# Fitting a nanobody to a Pantoea toxin

The surface this nanobody covers is mostly helical, with a short stretch of strand alongside, and it mixes hydrophobic side chains with polar and charged ones. It belongs to a toxin from Pantoea, and the sequence here may be just one domain of that protein.

Target sequence: MTLKISQEAQEDIHDIRRYTAKNWGKAKAIEYILQLQLTMKTLEKSPQLGIERDEIRAGARSFPCGRHIIFYRALADGIVVTAVLGQLQDPKRHL

The binder is a 113-residue nanobody, or VHH, which meets the target through its three variable loops (CDR1, CDR2 and CDR3) and a little of its framework.

Starting design: QVQLQESGGGLVQPGGSLRLSCAASGTISKYNPLGWYRQAPGKERELVASILIGDITDYAESVEGRFTISRDNVKNTLYLQMNSLKPEDTAMYYCRDYWRDSWGQGTQVTVSS

The predicted pose of the binder on its target:
């Protein structure tokens, strides 16, 4: 099983961690980032769980987690996470 | 199955340093979130430090500036460098693999005059 995370998605997660820590403290930020990462592990095992989003990019899928949406592509044996966006962000501007 | 084993604990005087290691028996992904926890007698296990995706590190306020978490992905080993140790740092220290939901058996750190 393969979980890959693009540089853009890693930057998204770093931004989310900073924002969450600033507004709700470090303990909440750690908890939330772990929730995102555990969800990514679930998607690695079951890539079909996310909604197909071919209108954004061919092969794209999305899955909600907390206040964010995880965007990813299926691989032969796992996934590539391509972005983690707030539910109000425009995915076409970021994918 | 990947097993975790902590080492590097011991008795140290206040102001001293220790480096804890957590060796994994197999390969751990560089994206795998890992953490150090500690438990003092009569208290709940508490998070000390975590290393998350993208090598994002976070620390409990009580240890920030004194402790440093790091990982060596070639050796599949997680580290905790503990400087300026205080008696309140006395605890059993555990490493955790969040994805496998697994823990090591712990290593004792005792800070005493």
């Amino acid at each position: 099983m393969t979980l890959k995370i693009s540089q853009e998605a890693q930057e998204d997660i770093h931004d989310i961690r900073r924002y969450t820590a600033k507004n709700w403290g470090k303990a909440k930020a750690i908890e939330y980032i772990l929730q995102l990462q555990l969800t990514m592990k679930t998607l690695e095992k079951s890539p079909q769980l996310g909604i197909e989003r071919d209108e954004i990019r061919a092969g794209a899928r999305s899955f909600p987690c907390g206040r964010h949406i995880i965007f990813y592509r299926a691989l032969a044996d796992g996934i590539v996470v391509t972005a983690v966006l707030g539910q109000l962000q425009d995915p076409k501007r970021h994918l | 199955q990947v097993q975790l084993q902590e080492s590097g604990g011991g008795l140290v005087q206040p102001g001293g340093s220790l480096r804890l290691s957590c060796a994994a028996s197999g390969t751990i992904s560089k994206y795998n979130p890992l953490g150090w926890y500690r438990q003092a007698p009569g208290k709940e296990r508490e998070l000390v430090a975590s290393i998350l995706i993208g090598d994002i590190t976070d620390y409990a306020e009580s240890v920030e500036g004194r402790f440093t978490i790091s990982r060596d992905n070639v050796k599949n080993t997680l580290y905790l460098q503990m400087n300026s140790l205080k008696p309140e740092d006395t605890a059993m220290y555990y490493c955790r693999d969040y994805w496998r939901d697994s823990w090591g058996q712990g290593t004792q750190v005792t800070v005493s005059s």

Residues are numbered sequentially along each chain, not by an antibody scheme. Every complex described here is a model, and every outcome is a prediction drawn from such models, with nothing measured. Each round mutates the current lead, the best design so far, and is judged against it.

## Round 1. What happens with Y to F at position 31 and P to S at position 33?

Result: The pair underperforms in silico and is dropped. In the starting design, these CDR1 residues have separate roles: Y31 lies against target L3 and I5, and P33 against target L34 and Q37. The variant lacks the tyrosine hydroxyl and the rigid proline ring, and it cannot be placed reliably on the target. Either loss could be responsible.

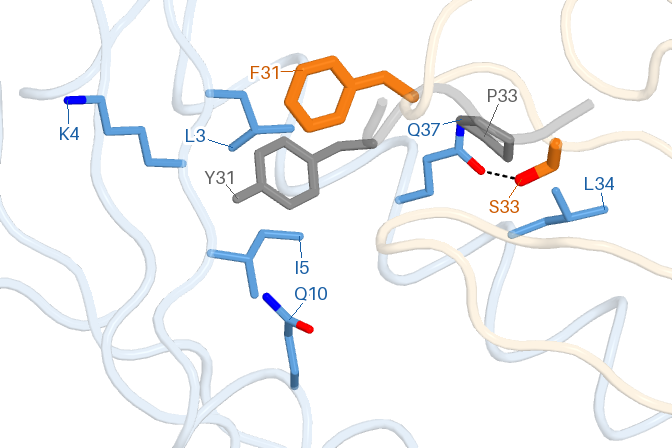
Y to F at position 31 and P to S at position 33 are shown with target L3, I5, L34 and Q37, with old side chains gray, new ones orange and target residues blue. Each close-up shows one of several predicted models, with close polar atoms joined by dashes; the description keeps to bonds found in a majority of the models.

## Round 2. How does I to R at position 56 fare?

Result: It performs on a par with the current lead in silico and is not kept. Binder I56, in CDR2, rests against target H14 and R17. Arginine touches H14 and hydrogen-bonds to it but no longer contacts R17, while binder I53 picks up target Q10. The exchange appears to be an even one.

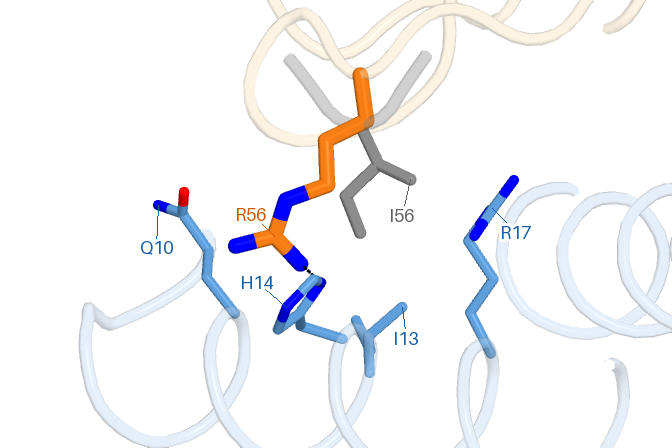
I to R at position 56 is shown with target H14 and R17.

## Round 3. What about I to N at position 56?

Result: The variant again ties in silico, so isoleucine stays. Asparagine hydrogen-bonds to target H14 and keeps the contact with R17. This polar patch seems to accept quite different side chains without rewarding an added hydrogen bond.

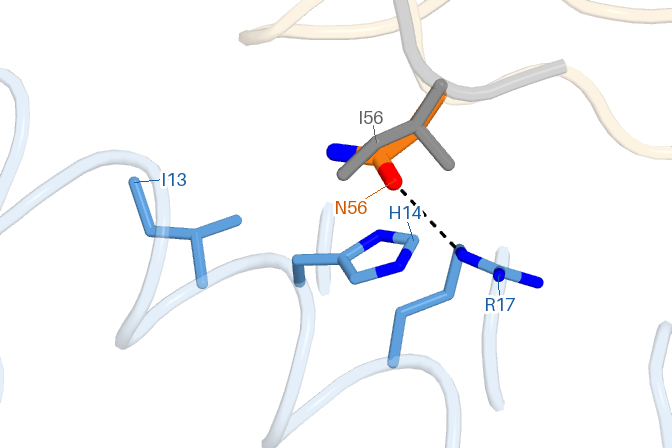
I to N at position 56 is shown with target H14 and R17.

## Round 4. What does I to P at position 53 do?

Result: Proline underperforms badly in silico and is discarded. Binder I53, in CDR2, nestles against target I5, I13 and Q37, and its backbone hydrogen-bonds to Q37. The variant has no dependable modelled position. Proline restricts the backbone and lacks an amide hydrogen, so it may disrupt both the loop's shape and its bonding.

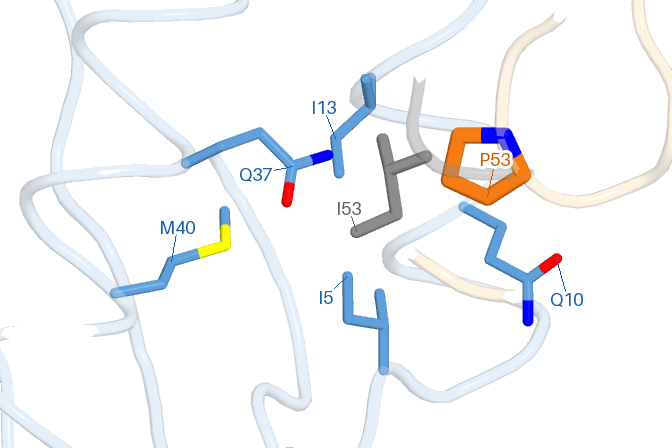
I to P at position 53 is shown with target I5, I13 and Q37.

## Round 5. How does Y to R at position 98 compare?

Result: It underperforms by a wide margin in silico, and the lead is unchanged. Binder Y98, in CDR3, sets its ring against target L34. With arginine, no convincing complex emerges. A charged group is plausibly a poor partner for that leucine.

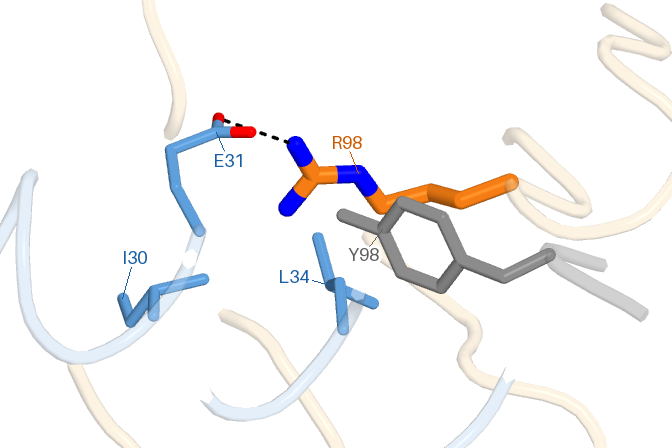
Y to R at position 98 is shown with target I30, E31 and L34.

## Round 6. What happens with I to H at position 53?

Result: Histidine heavily underperforms in silico and is set aside. How this variant would sit on the target is uncertain. The likely difficulty is a polar ring where the binder's isoleucine met the hydrophobic I5 and I13 of the target.

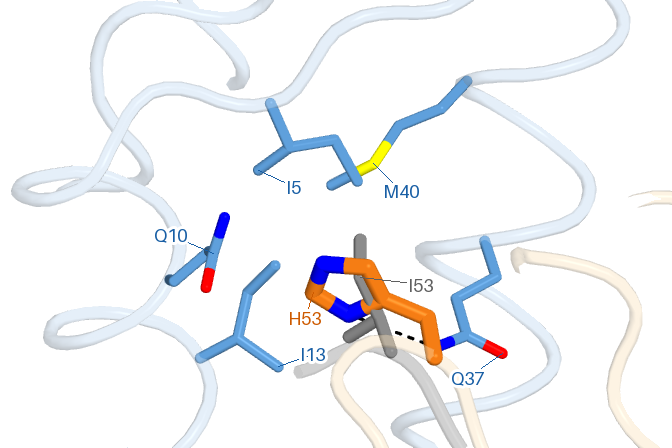
I to H at position 53 is shown with target I5, I13 and Q37.

## Round 7. What about Y to K at position 98?

Result: In silico, lysine underperforms severely, so tyrosine remains. As with arginine, the binder finds no clear placement. Both mutations replace the flat ring beside target L34 with a flexible, charged chain, so either shape or charge could be the problem.

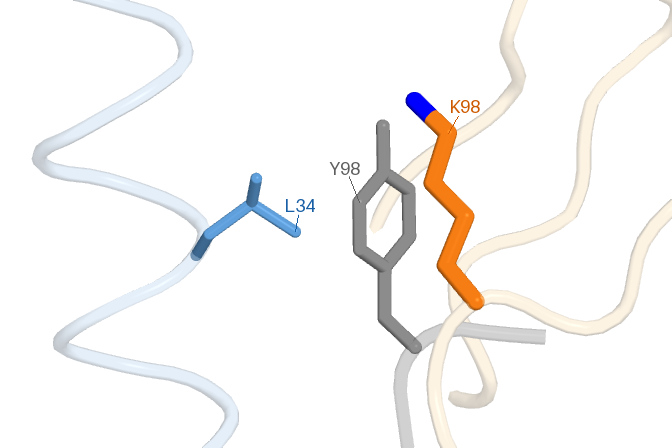
Y to K at position 98 is shown with target L34.

## Round 8. How do I to F at position 56 and Y to L at position 98 fare together?

Result: The combination underperforms sharply in silico and is dropped. It offers a ring to target H14 and R17 while taking one away from target L34. The modelled complex is unreliable, and this round cannot separate the two effects.

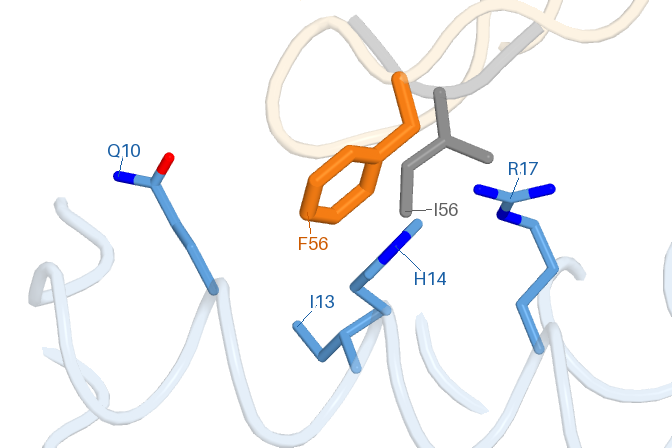
I to F at position 56 is shown with target I13, H14 and R17.

## Round 9. What about I to E at position 56 with Y to L at position 98?

Result: This pair also underperforms greatly in silico and is not kept. Glutamate could in principle pair with target R17, but there is no trustworthy complex in which to check. Suspicion falls on binder L98, which this variant shares with the previous one.

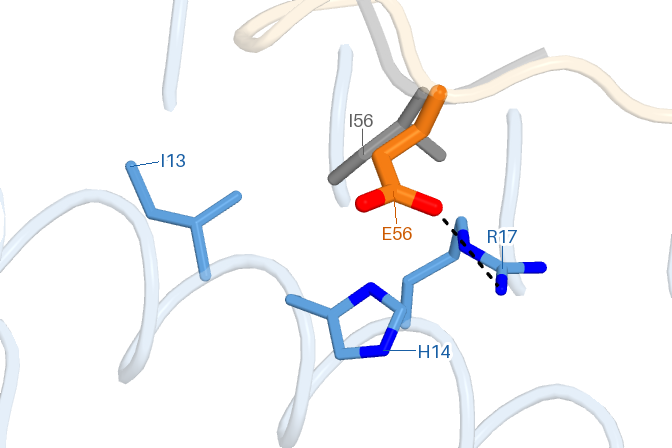
I to E at position 56 is shown with target H14 and R17.

## Round 10. What do D to N at position 58 and Y to F at position 98 do?

Result: Together they outperform in silico, and both enter the current lead. In CDR2, N58 keeps the contact with target I30 but gives up the aspartate's salt bridge to R17. F98 meets target L34 as tyrosine did. Binder L47 also loses touch with I30, and binder Y59 loses a backbone hydrogen bond to target K26.

These losses do not explain a gain. Shedding a charge or a hydroxyl beside hydrophobic residues may help, but neither mutation can be credited alone.

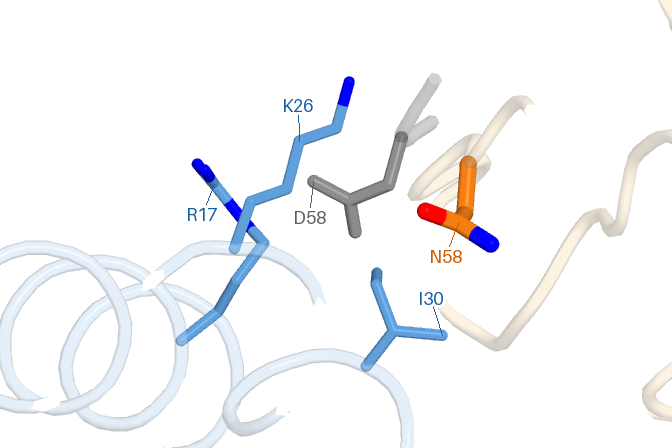
D to N at position 58 is shown with target R17, K26 and I30.

## Round 11. How do I to F at position 53 and W to F at position 99 compare?

Result: The double mutant underperforms in silico, leaving the lead as it is. Binder F53 reaches further than isoleucine, adding target I33, L36 and M40. In CDR3, F99 still touches target L38 and K41 and lies against Q37, but it loses tryptophan's contact with L3 and its hydrogen bond to the Q37 backbone. Elsewhere, binder D55 bonds to target H14, and binder L52 leaves target I30. Either mutation could account for the decline, despite the broader contact at position 53.

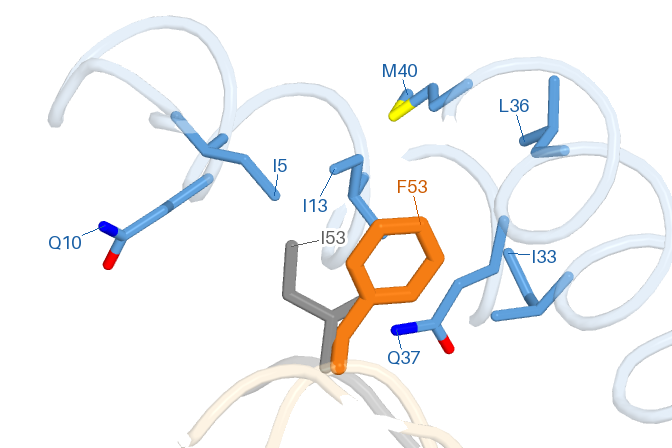
I to F at position 53 is shown with target I5, I13, I33, L36, Q37 and M40.

## Round 12. What does F to L at position 98 do?

Result: Leucine underperforms drastically in silico, so phenylalanine stays. Without the ring against target L34, the binder's placement becomes uncertain. This single mutation suggests that leucine could account for rounds 8 and 9, and that position 98 needs an aromatic ring as well as hydrophobicity.

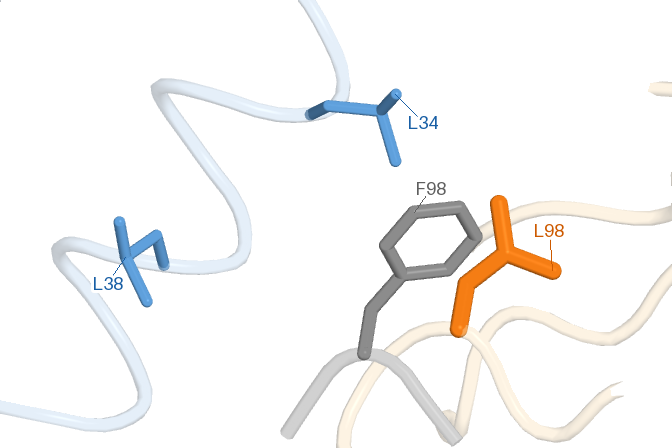
F to L at position 98 is shown with target L34 and L38.

## Round 13. What happens with L to Y at position 52?

Result: Tyrosine outperforms by a large margin in silico and joins the current lead. Just before this mutation, binder L52, in CDR2, touches target I30 and I33. Y52 keeps those contacts and extends to L34. Its broad ring probably covers this hydrophobic helix face more completely.

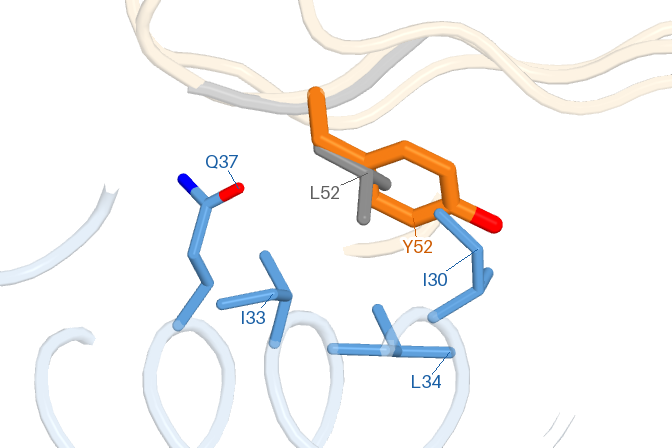
L to Y at position 52 is shown with target I30, I33 and L34.

## Round 14. How does G to L at position 54 fare?

Result: The mutant strongly underperforms in silico and is discarded. Binder G54, in CDR2, only grazes target H14, whereas leucine presses against Q10, I13 and H14. The neighbours shift, however: binder Y52 loses target I33, binder I53 loses target I13, and binder Y31 moves its hydrogen bond from the backbone of target I5 to that of L3. The added bulk seems to push the loops out of a better fit.

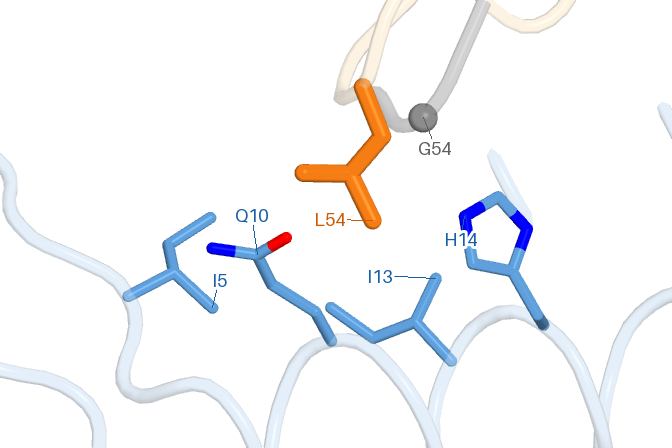
G to L at position 54 is shown with target Q10, I13 and H14.

## Round 15. What about W to Y at position 99?

Result: It underperforms in silico, and tryptophan is retained. Binder Y99 touches target L38 and K41 but loses L3 and the hydrogen bond to the Q37 backbone, as F99 did. CDR1 gains contacts with target L3, L38 and K41, though Y31 loses its bond to the target I5 backbone. Tryptophan's larger ring system and ring NH appear to suit this spot better.

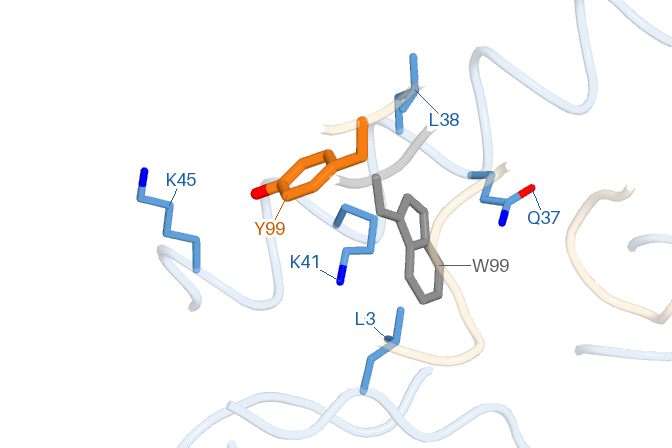
W to Y at position 99 is shown with target L3, Q37, L38 and K41.

## Round 16. What does Y to L at position 31 do?

Result: In silico it underperforms by a long way and is dropped. Leucine preserves the contact with target I5 and the binder's backbone hydrogen bond to target Q37. It cannot make tyrosine's side-chain bonds to target Q10 and the I5 backbone. That points to a role for the hydroxyl, which F31 also lacked in round 1, though the ring may matter too.

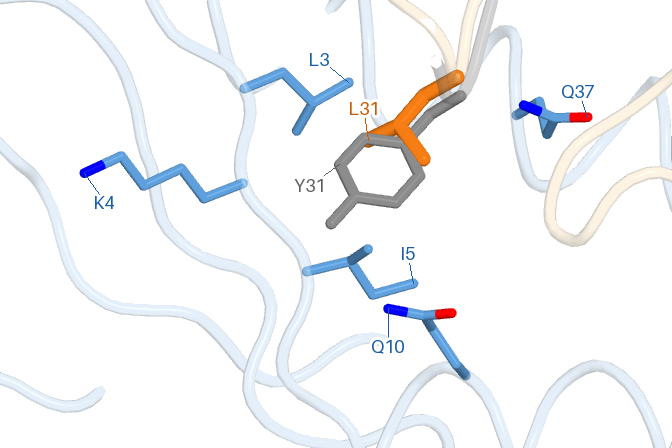
Y to L at position 31 is shown with target I5, Q10 and Q37.

## Round 17. How does I to V at position 53 compare?

Result: Valine outperforms in silico and is carried into the current lead. Like isoleucine, it touches target I5, Q10, I13 and Q37 and keeps the backbone hydrogen bond to Q37. Binder Y31 gains a contact with target K4. The nearly unchanged contacts leave the improvement largely unexplained.

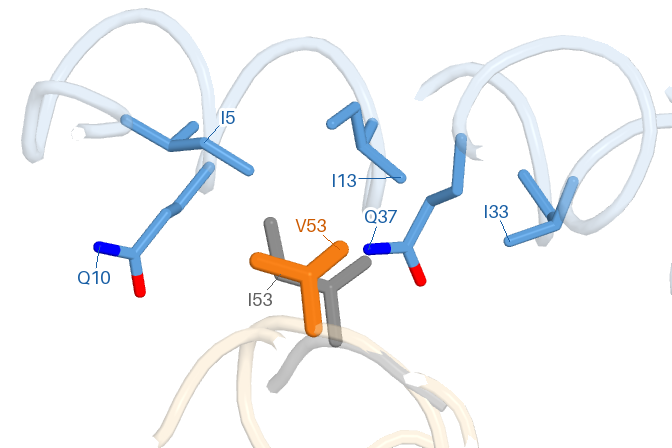
I to V at position 53 is shown with target I5, Q10, I13 and Q37.

## Round 18. What happens with Y to R at position 31 and Y to W at position 52?

Result: The pair underperforms steeply in silico, and both tyrosines stay. Binder Y31 lies along target K4 and I5, while binder Y52 covers target I30, I33 and L34. The variant has no credible modelled arrangement. Arginine may be unwelcome near K4, or tryptophan too bulky for the helix face, but the two cannot be told apart here.

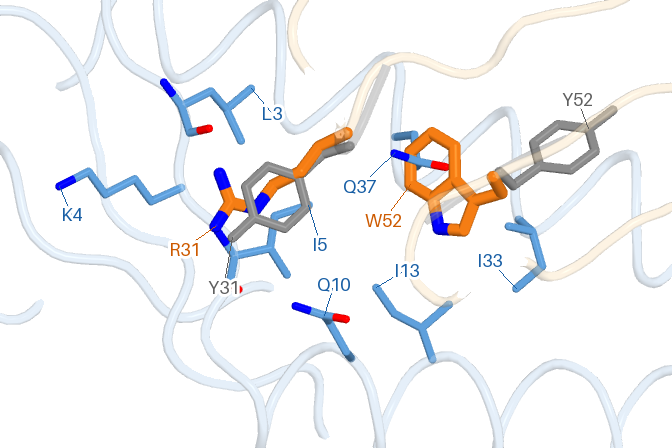
Y to R at position 31 and Y to W at position 52 are shown with target K4, I5, I33 and Q37, with the variant laid onto the earlier design's pose.

## Round 19. What about V to M at position 53?

Result: Methionine roughly matches the current lead in silico, so valine stays. It makes the same contacts with target I5, Q10, I13 and Q37. Binder Y31 trades its contact with target K4 for a hydrogen bond to Q10, and binder W99 now also rests against target Q37. A longer nonpolar chain seems acceptable here, perhaps because it is flexible.

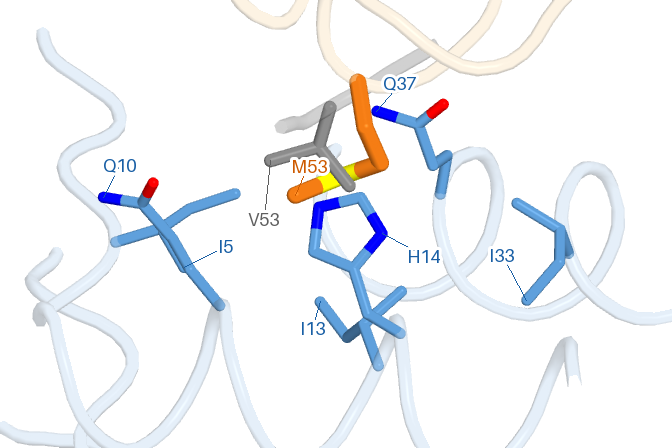
V to M at position 53 is shown with target I5, Q10, I13 and Q37.

## The final design

The best design overall comes from round 17. It carries L to Y at position 52, I to V at position 53, D to N at position 58 and Y to F at position 98. It far outperforms the starting design in silico, and its interface is predicted with confidence.

Final sequence: QVQLQESGGGLVQPGGSLRLSCAASGTISKYNPLGWYRQAPGKERELVASIYVGDITNYAESVEGRFTISRDNVKNTLYLQMNSLKPEDTAMYYCRDFWRDSWGQGTQVTVSS

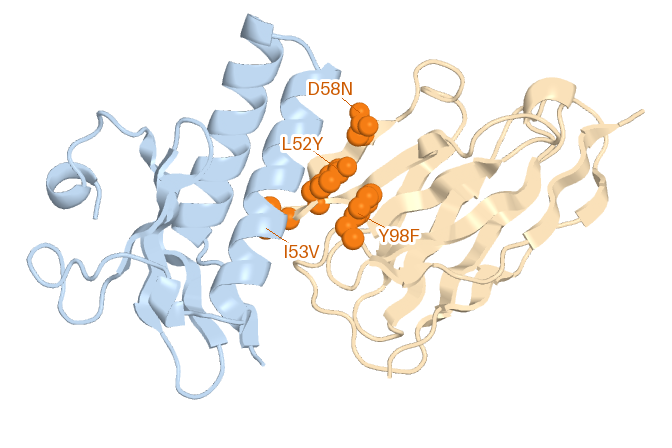
The final complex is shown with the target pale blue, the binder pale orange and the side chains that differ from the start as orange spheres.

## What this target wants from a binder

The predictions favor aromatic rings over the hydrophobic helix face formed by target I30, I33 and L34: tyrosine at binder position 52, and phenylalanine or tyrosine at 98. Beside target I5 and I13, position 53 does best with valine or methionine, backed by a backbone hydrogen bond to target Q37.

They also favor side chains that combine a ring with a hydrogen bond to the target's backbone, with binder Y31 bonding to I5 and binder W99 to Q37. Binder P33 and E64 complete the modelled interface, the first against target L34 and Q37 and the second in a salt bridge with target K26, although neither is tested alone. Position 56 accepts isoleucine, arginine or asparagine, and the salt bridge from position 58 appears dispensable, at least alongside F98.

The models argue against leucine or a positive charge at 98, proline or histidine at 53, leucine at 31 and a smaller ring at 99. They also favor leaving glycine at 54, where a bulky side chain adds contacts of its own at the apparent expense of its neighbours' fit.